# Fitting an antibody to the sheet of a Hymenobacter sulfurtransferase

An exposed β-sheet asks a binder to cover nonpolar patches while satisfying the polar and charged groups between them. This site on the rhodanese-related sulfurtransferase of Hymenobacter posed that problem, mixing glycines, valines and aromatic rings with amides and charges. All structures and binding outcomes here were predicted computationally, and none was measured.

Target sequence: MEILAWLQAWYVARCDGEWEFREGIKLLSVSNPGWSVEINVSDTPLEDARIPLTQFHQSATDWYGYFLEDALFVGSGDPAKLEIILQVFRSLIEDSLPVASSATGS

Starting antibody Fv: VH: EVKLQESGPGLVAPSQSLSITCTVSGFSLTDFYVNWVRQPPGKGLEWLGMINVDGDTYYNSALKSRLSISKDNSKSQVFLKMNSLQTDDTARYYCARIAIVFFKDASDYWGQGTSVTVSS VL: DIELTQSPASLAVSLGQRATISCRASKSVILYRVNALFWYQQKPGQPPKLLIYLATYRDSGVPDRFWGSGSGTDFTLNIHPVEEEDAATYYCQHSDSTPATFGAGTKLEIK

Backbone model:
């Protein structure tokens, strides 16, 4: 599934009449230039998870980073890094699902 | 290996102009921004200005009217020019590489600095 | 227009003890969920060296006896245990997308 379609489906699944009122997803352009990503992971398996700042920096035009704290996924990257930040988020969500991927046994 | 090296005149008379060259190696000026910082003898660090990869410049507002920063990417050189020098411009002048850390600027590698004395 | 106030201006600490250096910002340095605050070490006769970025993260090669803490306006650099080579002046710096601001520095001596 393409990342934008995945994000939309995830967002729809999170909407329960309360979660989306707490500013569920923010995508902003920032200086230097680049992207800021904030995704509320309250009421998900990631709610109590903590990921320290993880950063990749090759140049002023090739960098990104992310962290997870206080039920908030935060990412930032150069103008070409929005998709990779969202793919990191997707991987975190998919890896947090119950190991009972025994759905293959269902 | 990342290196920065400043080269300047050493001694300058009051009211004259200062020109300092920062020569860099181990990275490209198309990939990293550069800061200029000075330090008067026995005193703290004072930011002067910076130049980004596109050649856009930003300056300390108190010194802006006297400063000019430029670069030559093909020669791996950054230039600082300051006009109307006075004795309180006596300092060690540094260039430093800027790394972008979560869209914020950190000076991760510094040159040794070059000493400039403004005296008659 | 953010001012950084470092304290103390100097301190003397015995080998093996803790040094604590304070930096206070006149306004919050939080932007997009990160603290835009940095710590530098400058040993006598040497250029500054980046030590801590974004208030709490050590730069590559920095020993874990250095650690930063704080958020918003109040920040601390800690050194424990203090070693001989830590005799230096320490600077905090705020860096937005605009001009950088340095604190006045804190000189650490080993007594």
């Amino acid at each position: 599934m393409e990342i934008l379609a995945w994000l939309q489906a995830w967002y729809v699944a999170r909407c329960d009449g309360e979660w989306e009122f707490r500013e569920g997803i923010k995508l902003l352009s920032v200086s230097n230039p680049g992207w800021s990503v904030e995704i509320n992971v309250s009421d998900t398996p990631l709610e109590d998870a903590r990921i320290p700042l993880t950063q990749f920096h090759q140049s002023a035009t090739d960098w990104y980073g992310y962290f997870l704290e206080d039920a908030l996924f935060v990412g930032s990257g150069d103008p070409a890094k929005l998709e990779i930040i969202l793919q990191v988020f997707r991987s975190l969500i998919e890896d947090s699902l119950p190991v009972a991927s025994s759905a293959t046994g269902s | 290996e990342v290196k920065l090296q400043e080269s300047g005149p050493g001694l300058v008379a009051p009211s004259q102009s200062l020109s300092i060259t920062c020569t860099v190696s181990g990275f490209s000026l198309t990939d990293f921004y550069v800061n200029w910082v000075r330090q008067p003898p026995g005193k703290g660090l004072e930011w002067l200005g910076m130049i980004n990869v596109d050649g856009d410049t930003y300056y300390n507002s108190a010194l802006k009217s006297r400063l000019s920063i430029s670069k030559d990417n093909s020669k791996s050189q950054v230039f600082l020019k300051m006009n109307s020098l006075q004795t309180d411009d006596t300092a060690r002048y540094y260039c430093a590489r800027i790394a972008i850390v979560f869209f914020k600027d950190a000076s991760d590698y510094w040159g040794q600095g070059t000493s400039v004395t403004v005296s008659s | 227009d953010i001012e950084l106030t470092q304290s103390p201006a100097s301190l003397a600490v015995s080998l093996g003890q803790r040094a604590t250096i304070s930096c206070r910002a006149s306004k919050s340095v939080i932007l997009y969920r990160v603290n835009a605050l940095f710590w530098y070490q400058q040993k006598p006769g040497q250029p500054p060296k980046l030590l801590i970025y974004l208030a709490t993260y050590r730069d590559s090669g920095v020993p874990d006896r250095f650690w930063g803490s704080g958020s918003g306006t109040d920040f601390t650099l800690n050194i424990h245990p203090v070693e001989e080579e830590d005799a230096a002046t320490y600077y905090c710096q705020h860096s937005d997308s605009t001009p950088a601001t340095f604190g006045a520095g804190t000189k650490l001596e080993i007594k």

H: and L: mark the binder's heavy and light chains, and residues without a prefix are the target's. Numbering is sequential along each chain.

In the starting model, H:F102 of CDR-H3 lay across L53, G65, F67 and V74 to S76. H:F103 covered V30, W63 and S76, while H:I100 met A60 and W63. CDR-H1 sat beside S59 and A60, and L:R33 of CDR-L1 formed a salt bridge with E38. Each variant was built on the incumbent, the best design at that point, and compared with it.

## CDR-L1 and the approach to H57

Variant 1 carried H:D31P and L:R33W, and predicted binding worsened sharply. No reliable complex emerged. Tryptophan removed the charge that paired with E38, and proline may have disturbed the backbone hydrogen bond between H:D31 and A60. Either could have been responsible.

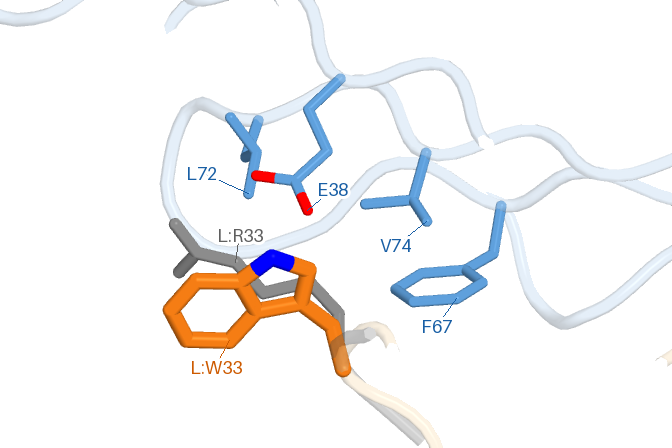
L:R33W overlaid on the incumbent's pose near E38, F67, L72 and V74, with the old side chain gray, the new one orange and target residues blue. Throughout, dashed lines are the polar contacts of just the one model drawn; the description keeps to bonds found in a majority of the models.

In variant 2, H:A99Q, L:Y32Q and L:R33H left predicted binding about the same. L:H33 replaced the E38 salt bridge with a hydrogen bond and stayed against L72 and V74. L:Q32 kept V30 and S36 but lost L28, while H:Q99 settled against H57, which alanine had only grazed. Small gains and losses may have cancelled.

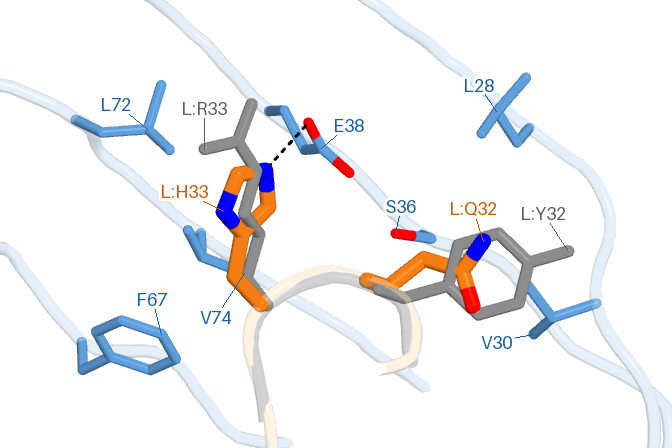
L:R33H and L:Y32Q with L28, V30, S36, E38, L72 and V74.

Variant 3 set H:A99K, L:Y32F and L:R33K against the target, with no clear predicted effect. H:K99 reached H57, and L:F32 kept the tyrosine's contacts without its hydroxyl. L:K33 still lay against E38, L72 and V74, losing both the salt bridge and the close approach to the like-charged K26, possibly an even trade.

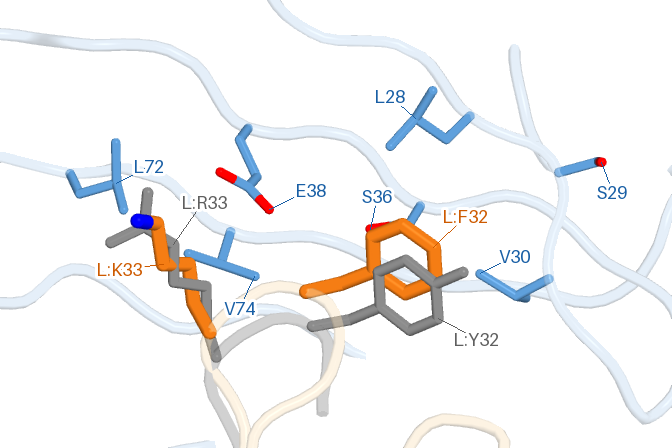
L:Y32F and L:R33K with L28, V30, S36, E38, L72 and V74.

For variant 4, H:A99K with L:P99S, the computed verdict was improved binding, and it became the incumbent. Lysine again rested on H57, while L:99 had no lasting target contact before or after. H:F102 gained Y66 and H:F103 gained packing against N32 and G34, although H:F32 lost S59 and L:Y32 lost L28. The lysine's reach offered a plausible explanation, but neither mutation was tested alone.

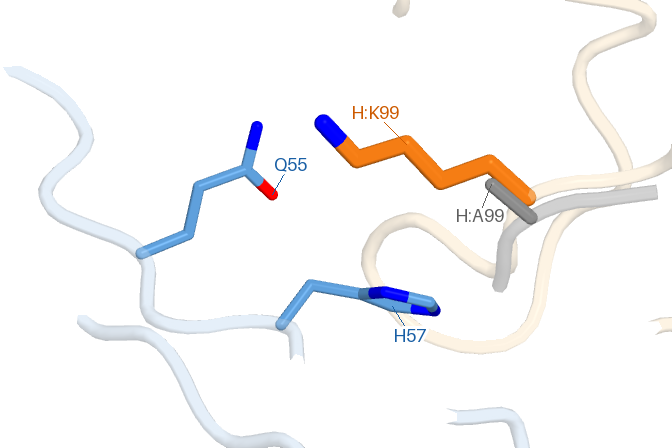
H:A99K beside Q55 and H57.

## The strand around G65 and the A60 loop

In variant 5, H:Y33N and H:F102D left a far weaker predicted binder, with no dependable pose. H:Y33 had leaned on A60, and H:F102 had covered the sheet around G65 and G75. Glycines leave room for a ring to lie close to the backbone, where burying a carboxylate would probably be costly.

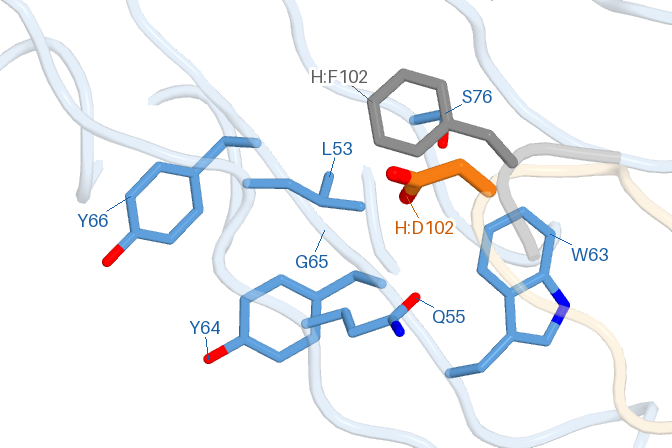
H:F102D overlaid on the incumbent's pose near L53, W63, G65, Y66 and S76.

Variant 6 combined H:V53I, H:V101I and L:L31Q, which the prediction favored, so all were carried forward. H:I53 made firm contact with A60, which valine had only brushed. H:I101 added a glancing contact with L53 to the one with Q55, and L:31 stayed out of the interface. Slightly longer nonpolar side chains may have filled space at the rim.

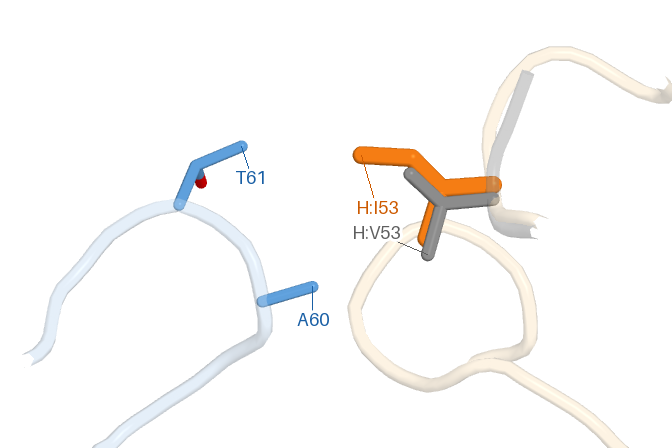
H:V53I beside A60 and T61.

With H:Y33S and L:Y53F in variant 7, modelled binding held steady and the incumbent stayed. Serine gave up the contact with A60. At framework position L:53, phenylalanine exchanged a hydrogen bond to Q55 for packing against L53 and Q55, and H:F32 regained S59. Neither tyrosine appeared essential.

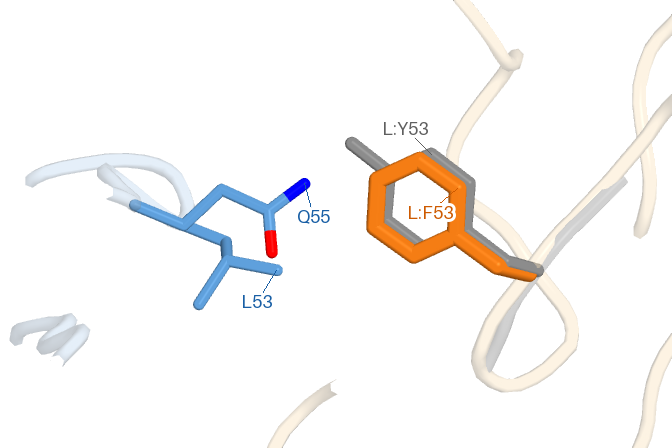
L:Y53F beside target residues L53 and Q55.

In variant 8, H:I101M, H:F102S and L:L54F made the binder much weaker in prediction, and it could not be placed reliably. H:I101 and L:L54 had only skimmed the target, whereas H:F102 had spanned the sheet. Shrinking that ring to serine was the likeliest cause, though crowding by the other mutations remained possible.

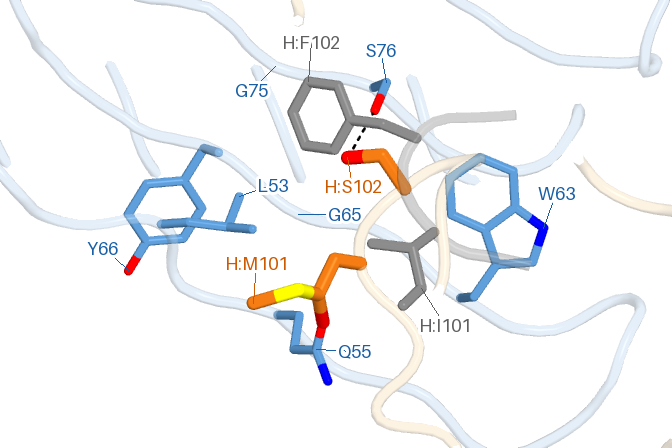
H:F102S and H:I101M with L53, Q55, W63, G65, G75 and S76.

## CDR-H3 and its light-chain neighbors

Variant 9 introduced H:A106L and L:A36G, was computed to be favorable, and became the incumbent. Neither position held a lasting contact with the target before or after, although H:I101 now pressed against Q55. An indirect effect on loop shape was conceivable, but the contacts did not establish a cause.

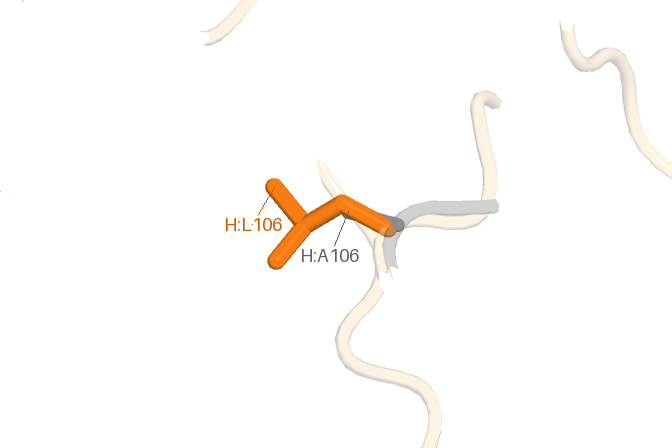
H:A106L, with no target residue near enough to draw.

For variant 10, H:I100A with H:I101T, predicted binding worsened. H:A100 lost the packing against A60 and W63 and the backbone hydrogen bond to H57, which it now only grazed. H:T101 traded packing against L53 and Q55 for a hydrogen bond to Q55. That bond apparently did not repay the lost contacts.

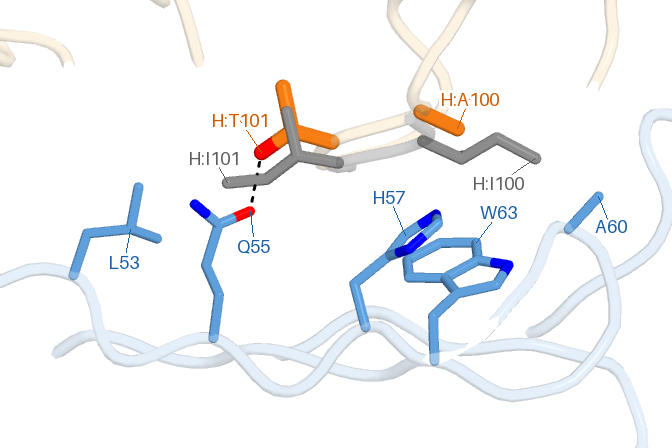
H:I100A and H:I101T with L53, Q55, H57, A60 and W63.

In variant 11, H:I100Y and L:Y32W left a far poorer predicted binder with no trustworthy pose. H:I100 had fitted against A60 and W63, and L:Y32 against V30. Both replacements were bulkier, so crowding at either place was plausible.

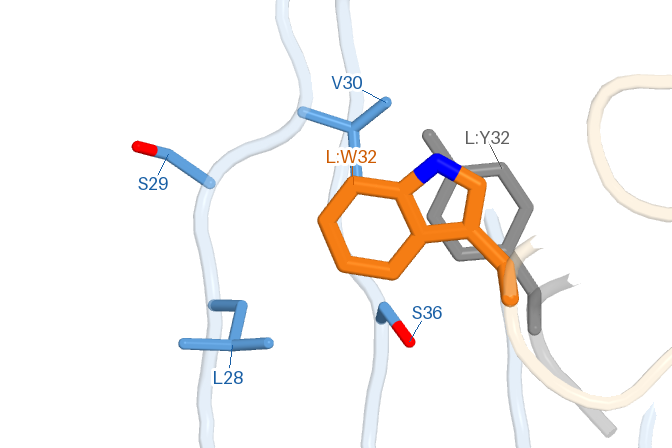
L:Y32W overlaid on the incumbent's pose near L28, S29, V30 and S36.

Variant 12 paired H:Y33R with L:Y57L, to no clear effect on computed binding. H:R33 exchanged the A60 contact for a hydrogen bond to N32. L:L57 still touched target L53, suggesting that this contact did not need a ring, although L:Y53 lost its own packing there.

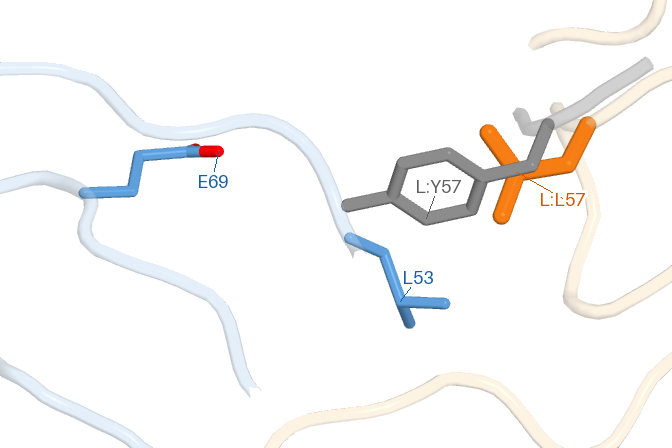
L:Y57L beside target residues L53 and E69.

With H:F102Q and H:F103I in variant 13, predicted binding fell steeply, and no convincing complex formed. H:F102 had covered the G65 and G75 patch, while H:F103 had lain among V30, N32, G34, W35, W63 and S76. A polar amide and a branched aliphatic group probably could not reproduce that broad, flat cover.

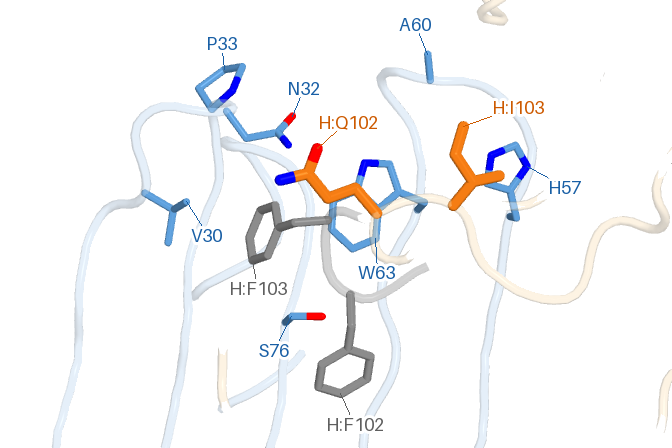
H:F103I and H:F102Q overlaid on the incumbent's pose near V30, N32, W63 and S76.

## Across the sheet, from Q55 to E38

In variant 14, H:K99D and L:Y53F gave a weaker predicted binder. H:K99 had hydrogen-bonded to Q55 and rested on H57, whereas aspartate only skimmed S59 and A60. L:F53 also lost a hydrogen bond to Q55, and H:F102 lost V74. Because L:Y53F had been tolerated in variant 7, suspicion fell on the short, acidic side chain, or on losing both bonds to Q55 together.

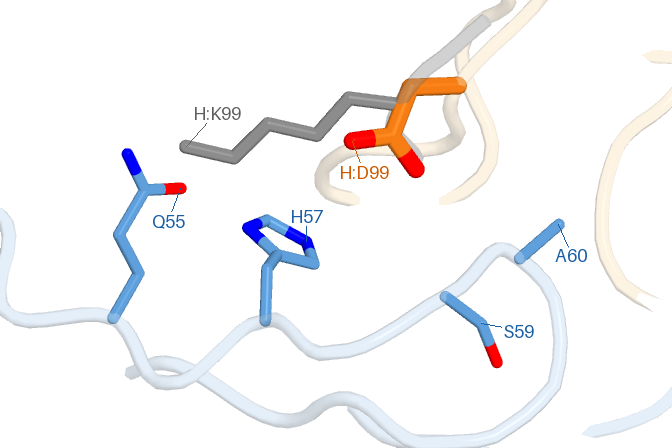
H:K99D with Q55, H57, S59 and A60.

Variant 15 combined H:F32T, H:F103G and L:R58S, and the prediction was unfavorable. H:G103 made a backbone hydrogen bond to N32 but lost all the ring's packing. H:T32 let go of H57, and L:58 had no lasting contact in either form. New hydrogen bonds from H:D105 to N32 and L:S97 to S31 apparently could not replace the aromatic contacts.

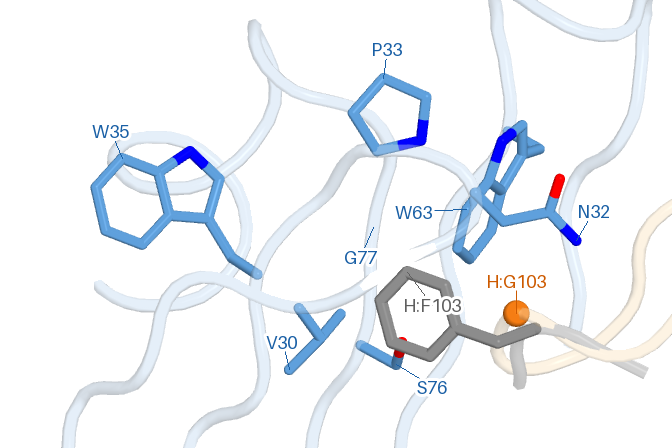
H:F103G with V30, N32, W35, W63 and S76.

For variant 16, with H:I101V, L:R33G and L:T56S, modelled binding worsened. Glycine surrendered the E38 salt bridge and the packing against L72 and V74. H:V101 kept Q55 but lost L53, and L:56 remained outside the interface. Since histidine and lysine had been tolerated at L:33 without the bridge, lost packing seemed the better explanation.

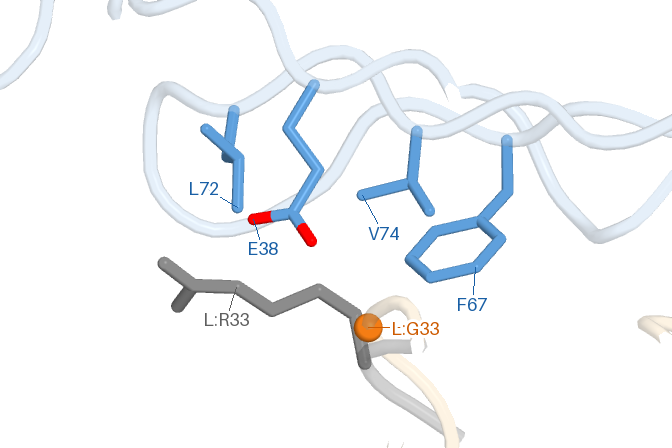
L:R33G with E38, F67, L72 and V74.

In variant 17, H:I53L, H:I100G and H:I101S left the binder far weaker in prediction, without a credible pose. The isoleucines had together covered A60, W63, L53 and Q55. Glycine and serine probably stripped away nonpolar surface and loosened CDR-H3, consistent with variant 10, while the part played by H:I53L was unresolved.

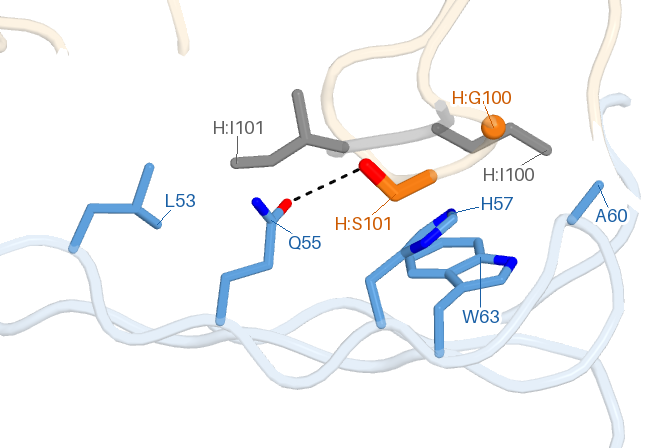
H:I100G and H:I101S with L53, Q55, H57, A60 and W63.

## The whole interface

Variant 9 was the best design overall, with a confidently modelled interface and far better predicted binding than the start. It carried H:V53I, H:A99K, H:V101I, H:A106L, L:L31Q, L:A36G and L:P99S.

Final sequence: VH: EVKLQESGPGLVAPSQSLSITCTVSGFSLTDFYVNWVRQPPGKGLEWLGMINIDGDTYYNSALKSRLSISKDNSKSQVFLKMNSLQTDDTARYYCARIKIIFFKDLSDYWGQGTSVTVSS VL: DIELTQSPASLAVSLGQRATISCRASKSVIQYRVNGLFWYQQKPGQPPKLLIYLATYRDSGVPDRFWGSGSGTDFTLNIHPVEEEDAATYYCQHSDSTSATFGAGTKLEIK

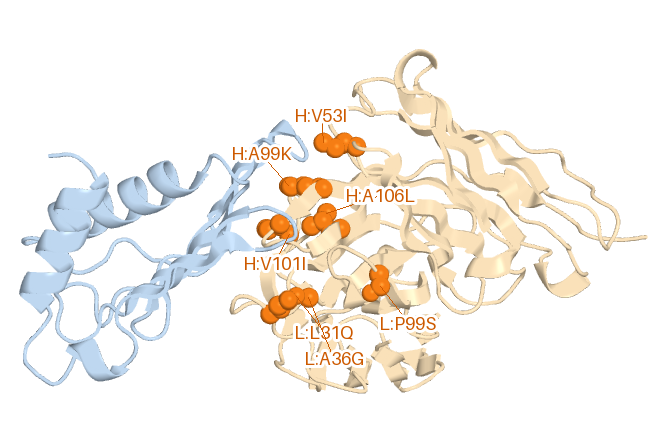
The final complex, with the target pale blue, the binder pale orange and side chains that differ from the start as orange spheres.

The predictions favored a hydrophobic CDR-H3 laid across the sheet, although mutations always came in groups and individual roles remained inferences. Phenylalanines at H:102 and H:103 made the broadest contacts, over the glycine-rich surface. Isoleucine suited H:100 against A60 and W63, H:101 against L53 and Q55, and H:53 against A60.

At the rim, the predictions favored lysine at H:99, reaching Q55 and H57, and a side chain at L:33 able to meet E38 while covering L72 and V74. H:Y33 and L:Y57 tolerated replacement. The changes to avoid were those found in the weaker predicted binders: small or polar residues at H:102, loss of the H:103 ring, shrinking H:100 or H:101, tyrosine at H:100, aspartate at H:99, and glycine or tryptophan at L:33.